# Refining a nanobody against a bacterial FAS1-like dehydratase domain

The surface this nanobody covers is a stretch of β-strands bordered by loops and a short helix, with hydrophobic side chains lying among charged ones. It belongs to a bacterial FAS1-like dehydratase domain-containing protein. All structures and binding effects here are computed, and would need experiments to confirm them.

Target sequence: MPEEEEIKSLITDEHRAVIGVKGAPATIIVTEKDAHRMRDELQDKDPRWADGTGMAPPYVIAAFGGPRRNMPMILPNGLLTQQEWKFSRALKIGEELTAVASVFDIRDRLGGRYGYSVLVTTTTDYFDTEGNHVASALATLTQFDPKSAKKGGGE

Starting nanobody: EVQLVESGGGTVQPGGSLRLSCEVSGTFSVIFIMGWDRQAPGKQRELVATIKGSTYEVYADSVKGRFAISRDKDKNTVYLEMNNLKPEDTAVYYCDVLLRLRRSGEIIESWGQGTQVTVSS

A model of the two together, with the target as the first chain:
Amino acid sequence: MPEEEEIKSLITDEHRAVIGVKGAPATIIVTEKDAHRMRDELQDKDPRWADGTGMAPPYVIAAFGGPRRNMPMILPNGLLTQQEWKFSRALKIGEELTAVASVFDIRDRLGGRYGYSVLVTTTTDYFDTEGNHVASALATLTQFDPKSAKKGGGE
Amino acid sequence: EVQLVESGGGTVQPGGSLRLSCEVSGTFSVIFIMGWDRQAPGKQRELVATIKGSTYEVYADSVKGRFAISRDKDKNTVYLEMNNLKPEDTAVYYCDVLLRLRRSGEIIESWGQGTQVTVSS
């Protein structure tokens, strides 16, 4: 039987150089329409965000398009495997937010469901017009090659 | 135009302390993020600490508990208090800011020229 080659990391110095580099910012306007839709989807009847309050729950920010992520694609497939949010405050209807994303971390892993995989974590930060931090999102895209995935017979 | 002035670097024995500062001047309306990166010879530039807005602090694992970042909004200045310094902290430390220019409204990132920190016995 041929001997298995030692697996070499696919993460290069050029890939690591993007860690911390800020992507192009995006402008987001908090609309009552999006806030209402999200509250309806979650059946959220909290009076803090009722019509006429001018407020929206913090999770509404997840409904908006984000900034471009400057994330390297090192393997051909990617799956969102972790997503976390931190909120500093509720949202105000009509407010403008600036969103900025960057790569926070790149690491590889050998083993598990995907065999060799590369985990790319991004952070997205949201600021109001006065520069106050409003929210942060952390997302991990696990990248893999389907030819290396350990999917057993069947399905 | 924006200018960053870094200071506070130097040579110190292991276990010592230093305080870095970076003052931002120029024509801007808002600073979103201030922070510090470092680069040792032959190594990749790495994040050390960041303050987002005025209160949300993020640290590299290697410096948690030893370094503290803070910001003075009145002076547009960020500080890095470095305690219990170790030889592996030897690097050039760069101030890093994300801000909105007043004239154009553009959001830019700017870096300082760096300040040397050397920890040696």

Numbering is sequential along each chain, not an antibody scheme. Every mutation is in the binder, and each trial modifies the running best, initially the starting nanobody.

## Trial 1: F32V/K52Q/I107D/E109P

F32 in CDR1 rests on target T98, F127 and G131. K52 in CDR2 lies against target F127 and H133 and forms a salt bridge with D125. In CDR3, I107 contacts target P25 and E109 pairs with target K22.

With these four mutations, predicted binding suffers. No reliable pose emerges. Removing an aromatic ring and both charge pairings together may cost too much.

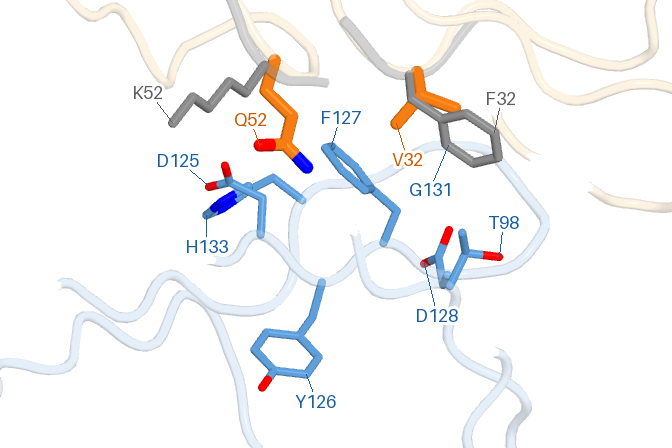
K52Q/F32V laid onto the earlier pose near target T98, D125, F127 and H133, with old side chains gray, new ones orange and target residues blue. In every panel, a dashed line is a polar contact in that particular model; some don't hold up in repeat predictions, and the text doesn't count them.

## Trial 2: V58L/L98F

V58 in CDR2 grazes target F104, while L98 in CDR3 sits against target K22 and V100.

The predicted binding outlook is negative, and the variant cannot be placed with confidence. Both side chains grow, so crowding is plausible.

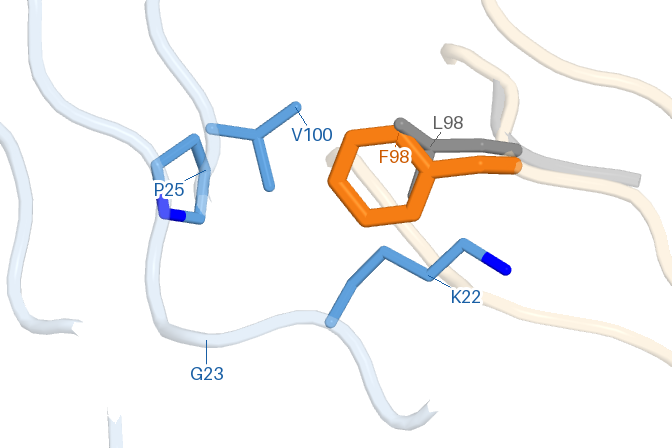
L98F beside target K22, P25 and V100.

## Trial 3: V30S/K52Y

V30 in CDR1 leans on target E130, and K52 supplies the charge opposite target D125.

This variant is computed to bring no real gain or loss, and is not kept. S30 only brushes the target loop, while Y52 lies against target D125, F127 and H133. Binder I33 also reaches target K22, and binder K73 hydrogen-bonds to target N132. These contacts may offset the lost salt bridge.

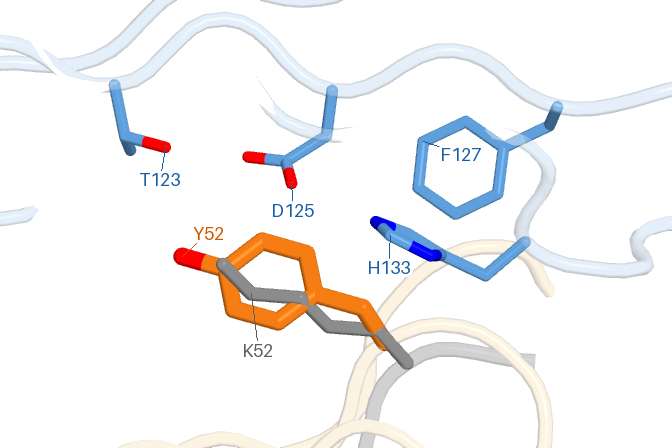
K52Y beside target D125, F127 and H133.

## Trial 4: E57T/E109D

E57 in CDR2 has no lasting target contact. E109 both packs against target K22 and pairs with its charge.

Introduced into the binder, these mutations give a greatly improved predicted affinity, and the variant becomes the running best. T57 still has no steady partner, while D109 keeps the salt bridge without the packing. The shorter acid may hold the lysine more favorably, or removing the charge at 57 may help; the trial cannot separate them.

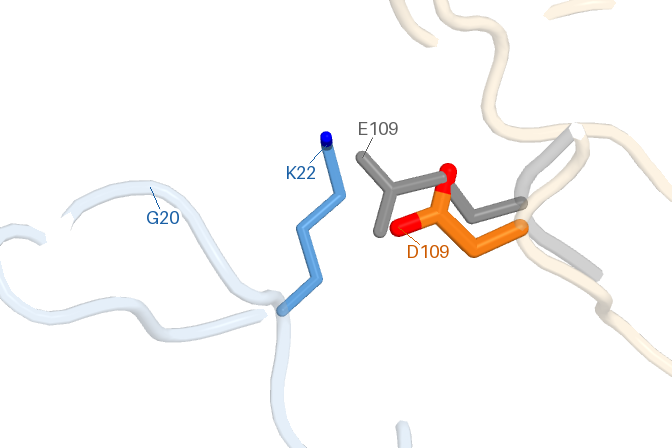
E109D beside target G20 and K22.

## Trial 5: V30A/V58N/L99A/E106K

In the running best, V30 skims target T129, E130 and G131, and V58 rests on target F104. L99 and E106 in CDR3 have no steady partners.

The predicted consequence is much stronger binding, and all four mutations are carried forward. A30 settles against target E130, N58 stays on F104, and A99 and K106 make no lasting contact. Alanine may let CDR1 sit closer, but the contacts explain little of so large a gain.

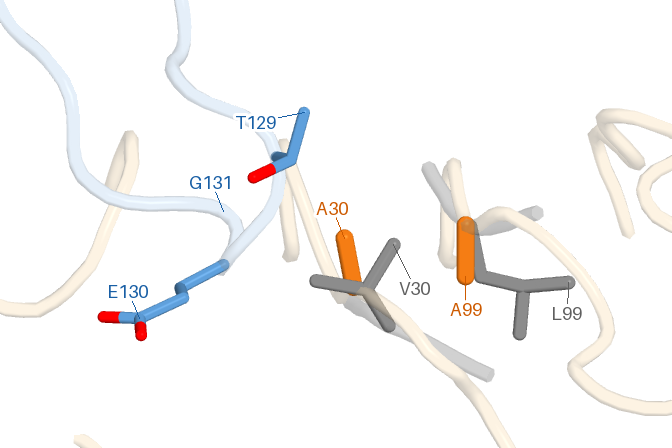
V30A/L99A, with target T129, E130 and G131.

## Trial 6: A30M/I31R/F32L/I107L

A30 meets target E130, I31 grazes target G131, F32 covers the patch around target F127, and I107 contacts target P25.

Relative to the running best, this set seems to strongly disfavor the modelled complex. No dependable pose is found. Longer side chains at 30 and 31, combined with the loss of the ring at 32, may spoil the fit of CDR1.

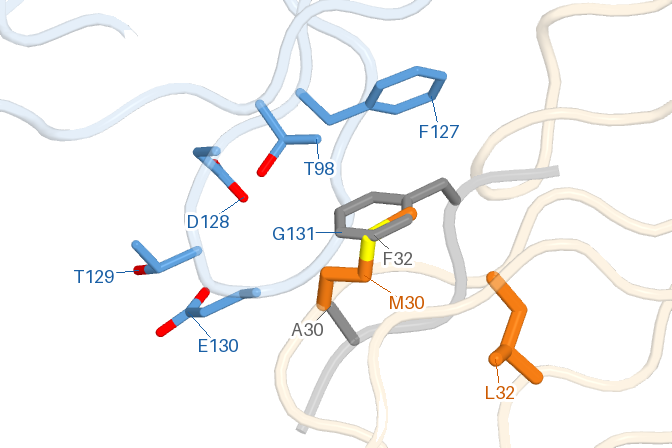
F32L/A30M laid onto the earlier pose near target T98, F127 and E130.

## Trial 7: F32K/Y56L/N58L/I107P

Y56 in CDR2 hydrogen-bonds to target K86 and rests on target H133. F32, N58 and I107 lie against target F127, F104 and P25, respectively.

Here predicted binding suffers badly. The nanobody adopts a different pose: K32 has no steady partner, L56 meets target D34, L58 grazes target T27 and I28, and P107 grazes target L79. Losing both aromatic side chains may leave too little to hold the original site.

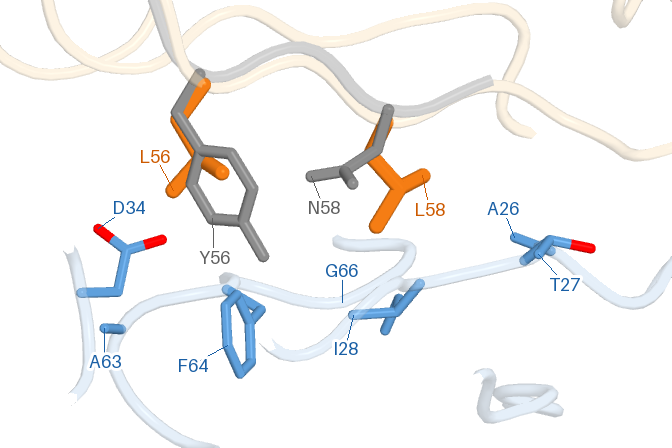
Y56L/N58L near target T27, I28 and D34, with the old binder laid onto the new pose.

## Trial 8: F32N/I107V

F32 spans target T98, F127 and G131, and I107 touches the ring of target P25.

The computed outlook is strongly negative, with no credible pose. Isoleucine to valine removes just one carbon, so the likelier cause is a small polar amide replacing the phenyl ring at 32, though neither mutation is tested alone.

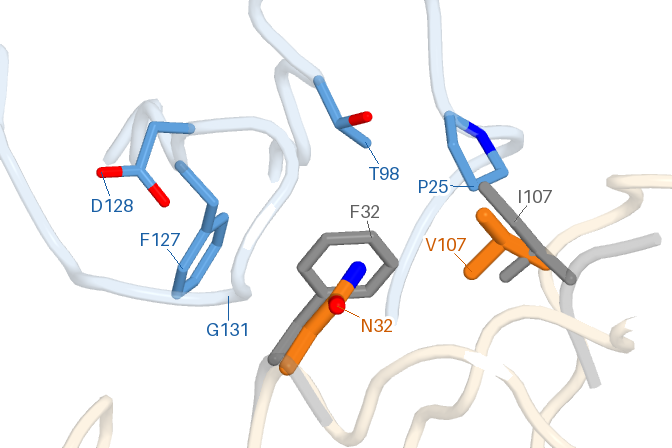
F32N/I107V laid onto the earlier pose near target P25, T98 and F127.

## Trial 9: F32N/Y56F/L98F/D109L

F32 contacts target F127, Y56 hydrogen-bonds to target K86, and L98 and D109 both engage target K22.

This variant is dropped, as it is predicted to bind far worse. Its placement is uncertain. Besides repeating F32N and L98F, it removes the hydroxyl at 56 and the acid at 109, probably depriving both target lysines of polar partners.

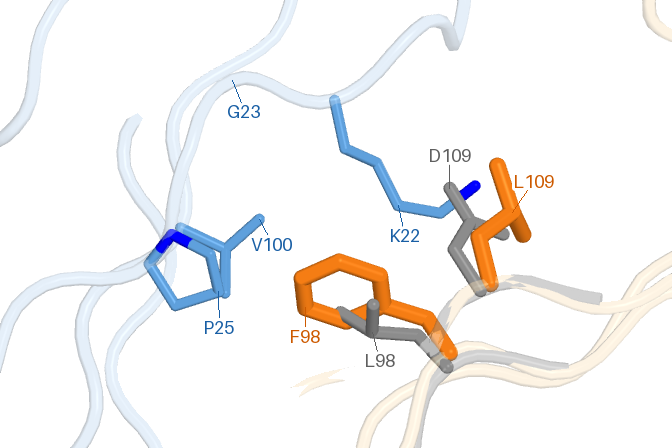
D109L/L98F laid onto the earlier pose near target K22 and V100.

## Trial 10: S29E/L98V

S29 in CDR1 lightly touches target T129 and E130. L98 reaches both target K22 and V100.

The pair leaves predicted affinity severely compromised. E29 grazes only T129, and V98 keeps K22 but loses V100; a new contact between binder Y56 and target S136 does not compensate. Valine may be too short, and the added acid may be repelled by target E130.

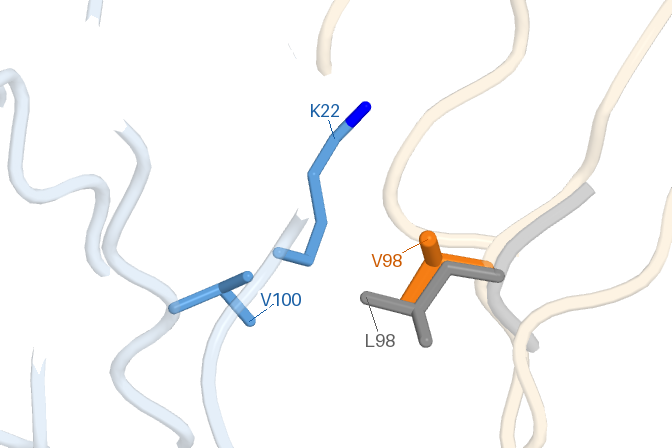
L98V beside target K22 and V100.

## Trial 11: N58Q/R100H

N58 lies on target F104, and R100 in CDR3 hydrogen-bonds to target T98.

The expected consequence is weakened binding. Q58 still meets F104 and binder Y56 gains target S136, but H100 holds no steady contact. Histidine probably lacks the reach to reproduce arginine's hydrogen bond.

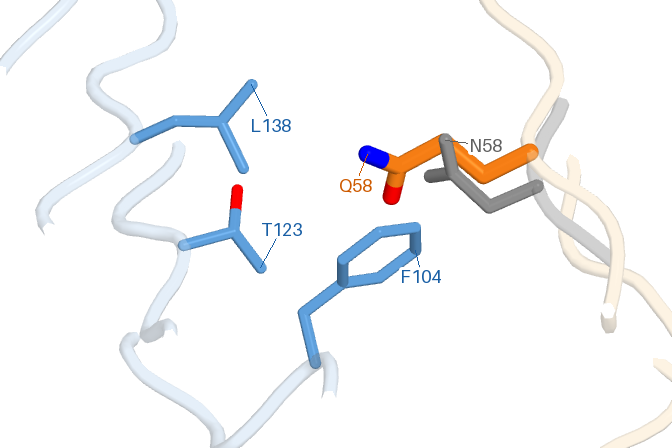
N58Q beside target F104, T123 and L138.

## Trial 12: Y56L/D96G/I107V/D109R

Y56 engages target K86 and H133, and I107 contacts target P25. In CDR3, D96 grazes target K22 while D109 forms a salt bridge with it.

Against the running best, these mutations appear to work heavily against complex formation in the model. No trustworthy pose results. Removing both acids and placing arginine near K22 plausibly turns attraction into repulsion, and leucine cannot supply tyrosine's hydrogen bond.

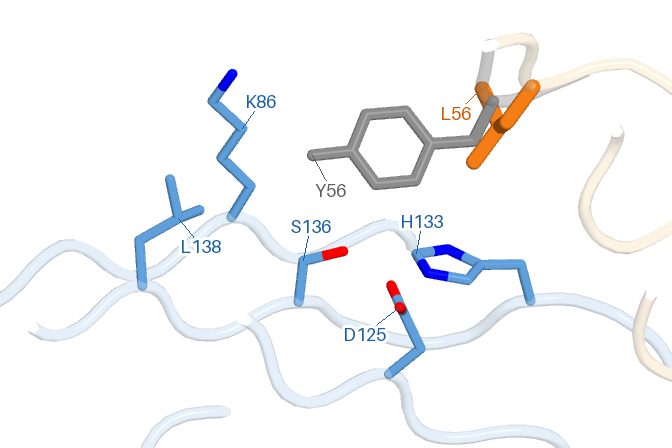
Y56L beside target K86, H133 and S136.

## Trial 13: I33L/G53L/Y56L/N58F

I33 in CDR1 rests on target F127, and G53 in CDR2 skims target F127, G131 and H133. Y56 meets target K86 and H133, and N58 meets target F104.

For this combination, computed binding suffers sharply, and the pose is unresolved. A glycine so close to the target may leave no room for leucine, although any of the four mutations could contribute.

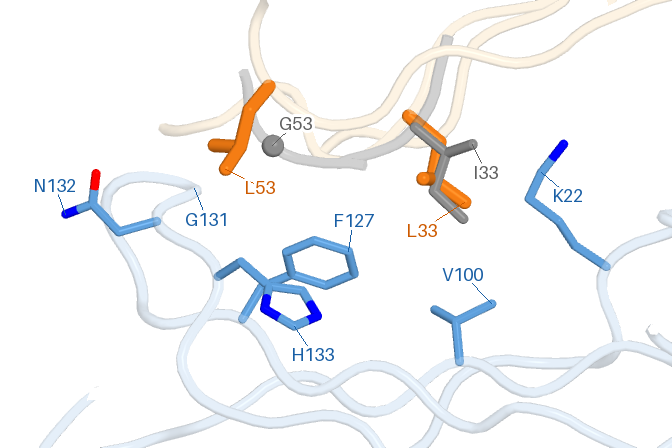
I33L/G53L near target V100, F127, G131 and H133.

## Trial 14: I31S/F32L/I33S/K52M

I31 brushes target G131. F32, I33 and K52 converge on target F127, with K52 also pairing with target D125.

The predicted outlook is very unfavorable, without a convincing pose. CDR1 gives up much of its hydrophobic surface, which probably weakens the packing around F127, and methionine cannot form the salt bridge.

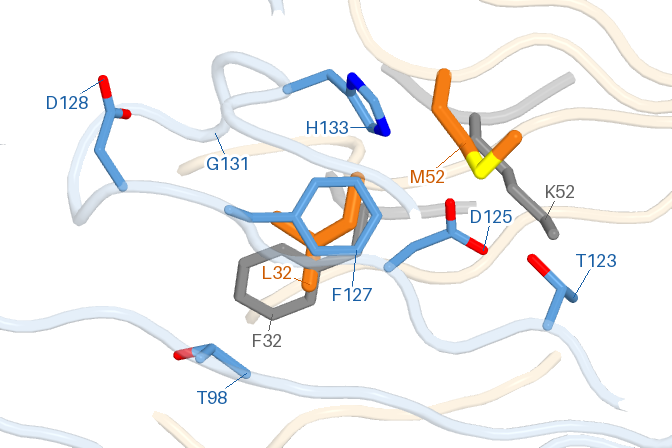
K52M/F32L near target T98, D125, F127 and H133.

## Trial 15: I33L/D109E

I33 lies against target F127, and D109 pairs with target K22.

The variant is modelled as a far poorer binder and is discarded. It has no reliable placement, although both mutations are conservative. Glutamate formed this salt bridge in the starting design, so charge alone is no explanation; side-chain length at 109 or branching at 33 may matter.

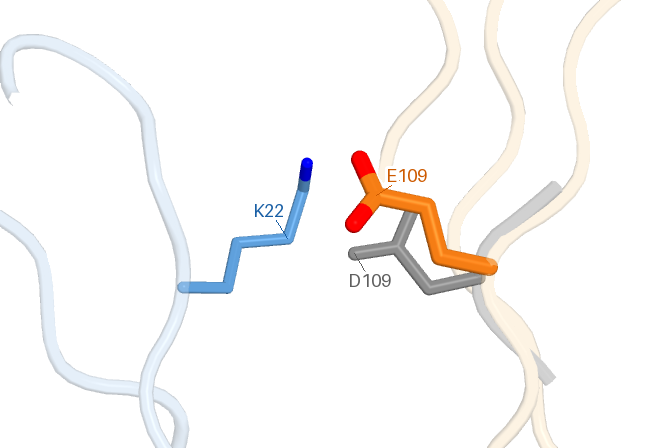
D109E laid onto the earlier pose beside target K22.

## Trial 16: K52R/D109S

K52 contacts target D125, F127 and H133, while D109 offers its charge to target K22.

Together, these mutations greatly reduce predicted affinity. R52 keeps F127 and the salt bridge to D125 but loses H133. S109 has no steady partner, and binder D96 pairs with target K22 instead. That substitute may be inadequate, or arginine may fit less well than lysine.

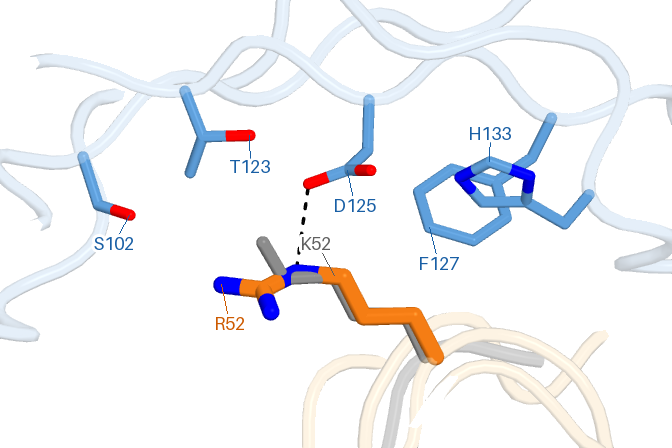
K52R beside target D125, F127 and H133.

## The overall best design

The best design comes from trial 5 and carries V30A/E57T/V58N/L99A/E106K/E109D. It is predicted to bind far better than the start, with a confidently modelled interface.

Final nanobody: EVQLVESGGGTVQPGGSLRLSCEVSGTFSAIFIMGWDRQAPGKQRELVATIKGSTYTNYADSVKGRFAISRDKDKNTVYLEMNNLKPEDTAVYYCDVLARLRRSGKIIDSWGQGTQVTVSS

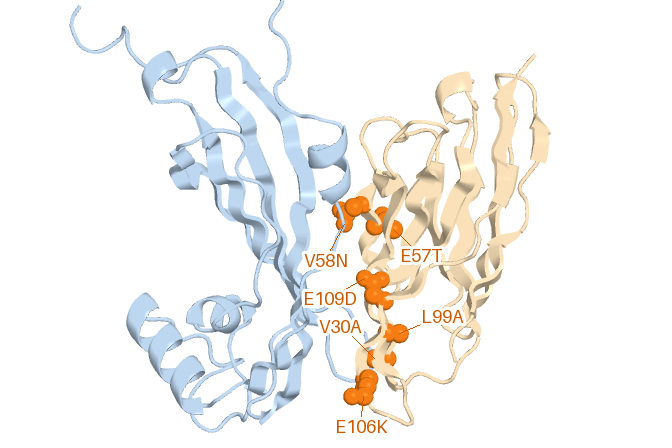
The final complex, with the target pale blue, the binder pale orange and side chains that differ from the start as orange spheres.

## What this target wants

The predictions favor hydrophobic packing around target F127, supplied by binder F32 and I33. Every variant replacing either fares worse, though always alongside other mutations. Nearby, lysine at binder 52 complements target D125, with tyrosine a possible alternative, and binder Y56 offers a ring to target H133 and a hydrogen bond to K86.

At target K22, the favored arrangement is a short acid at binder 109 and a leucine at 98 that also reaches target V100. Binder R100 adds a hydrogen bond to target T98, and I107 covers target P25. Compact side chains at binder 30 and 58 appear to suit target E130 and F104. The framework contributes too: Q44 meets target D13 and E14, L47 meets target I19, and D61 pairs with target R107 despite the nearby like charge of D105.

The predictions argue against stripping the aromatic rings, losing the acid at 109, resizing L98, or adding bulk at 30 and 53. Because every trial combines mutations, each of these preferences remains an inference.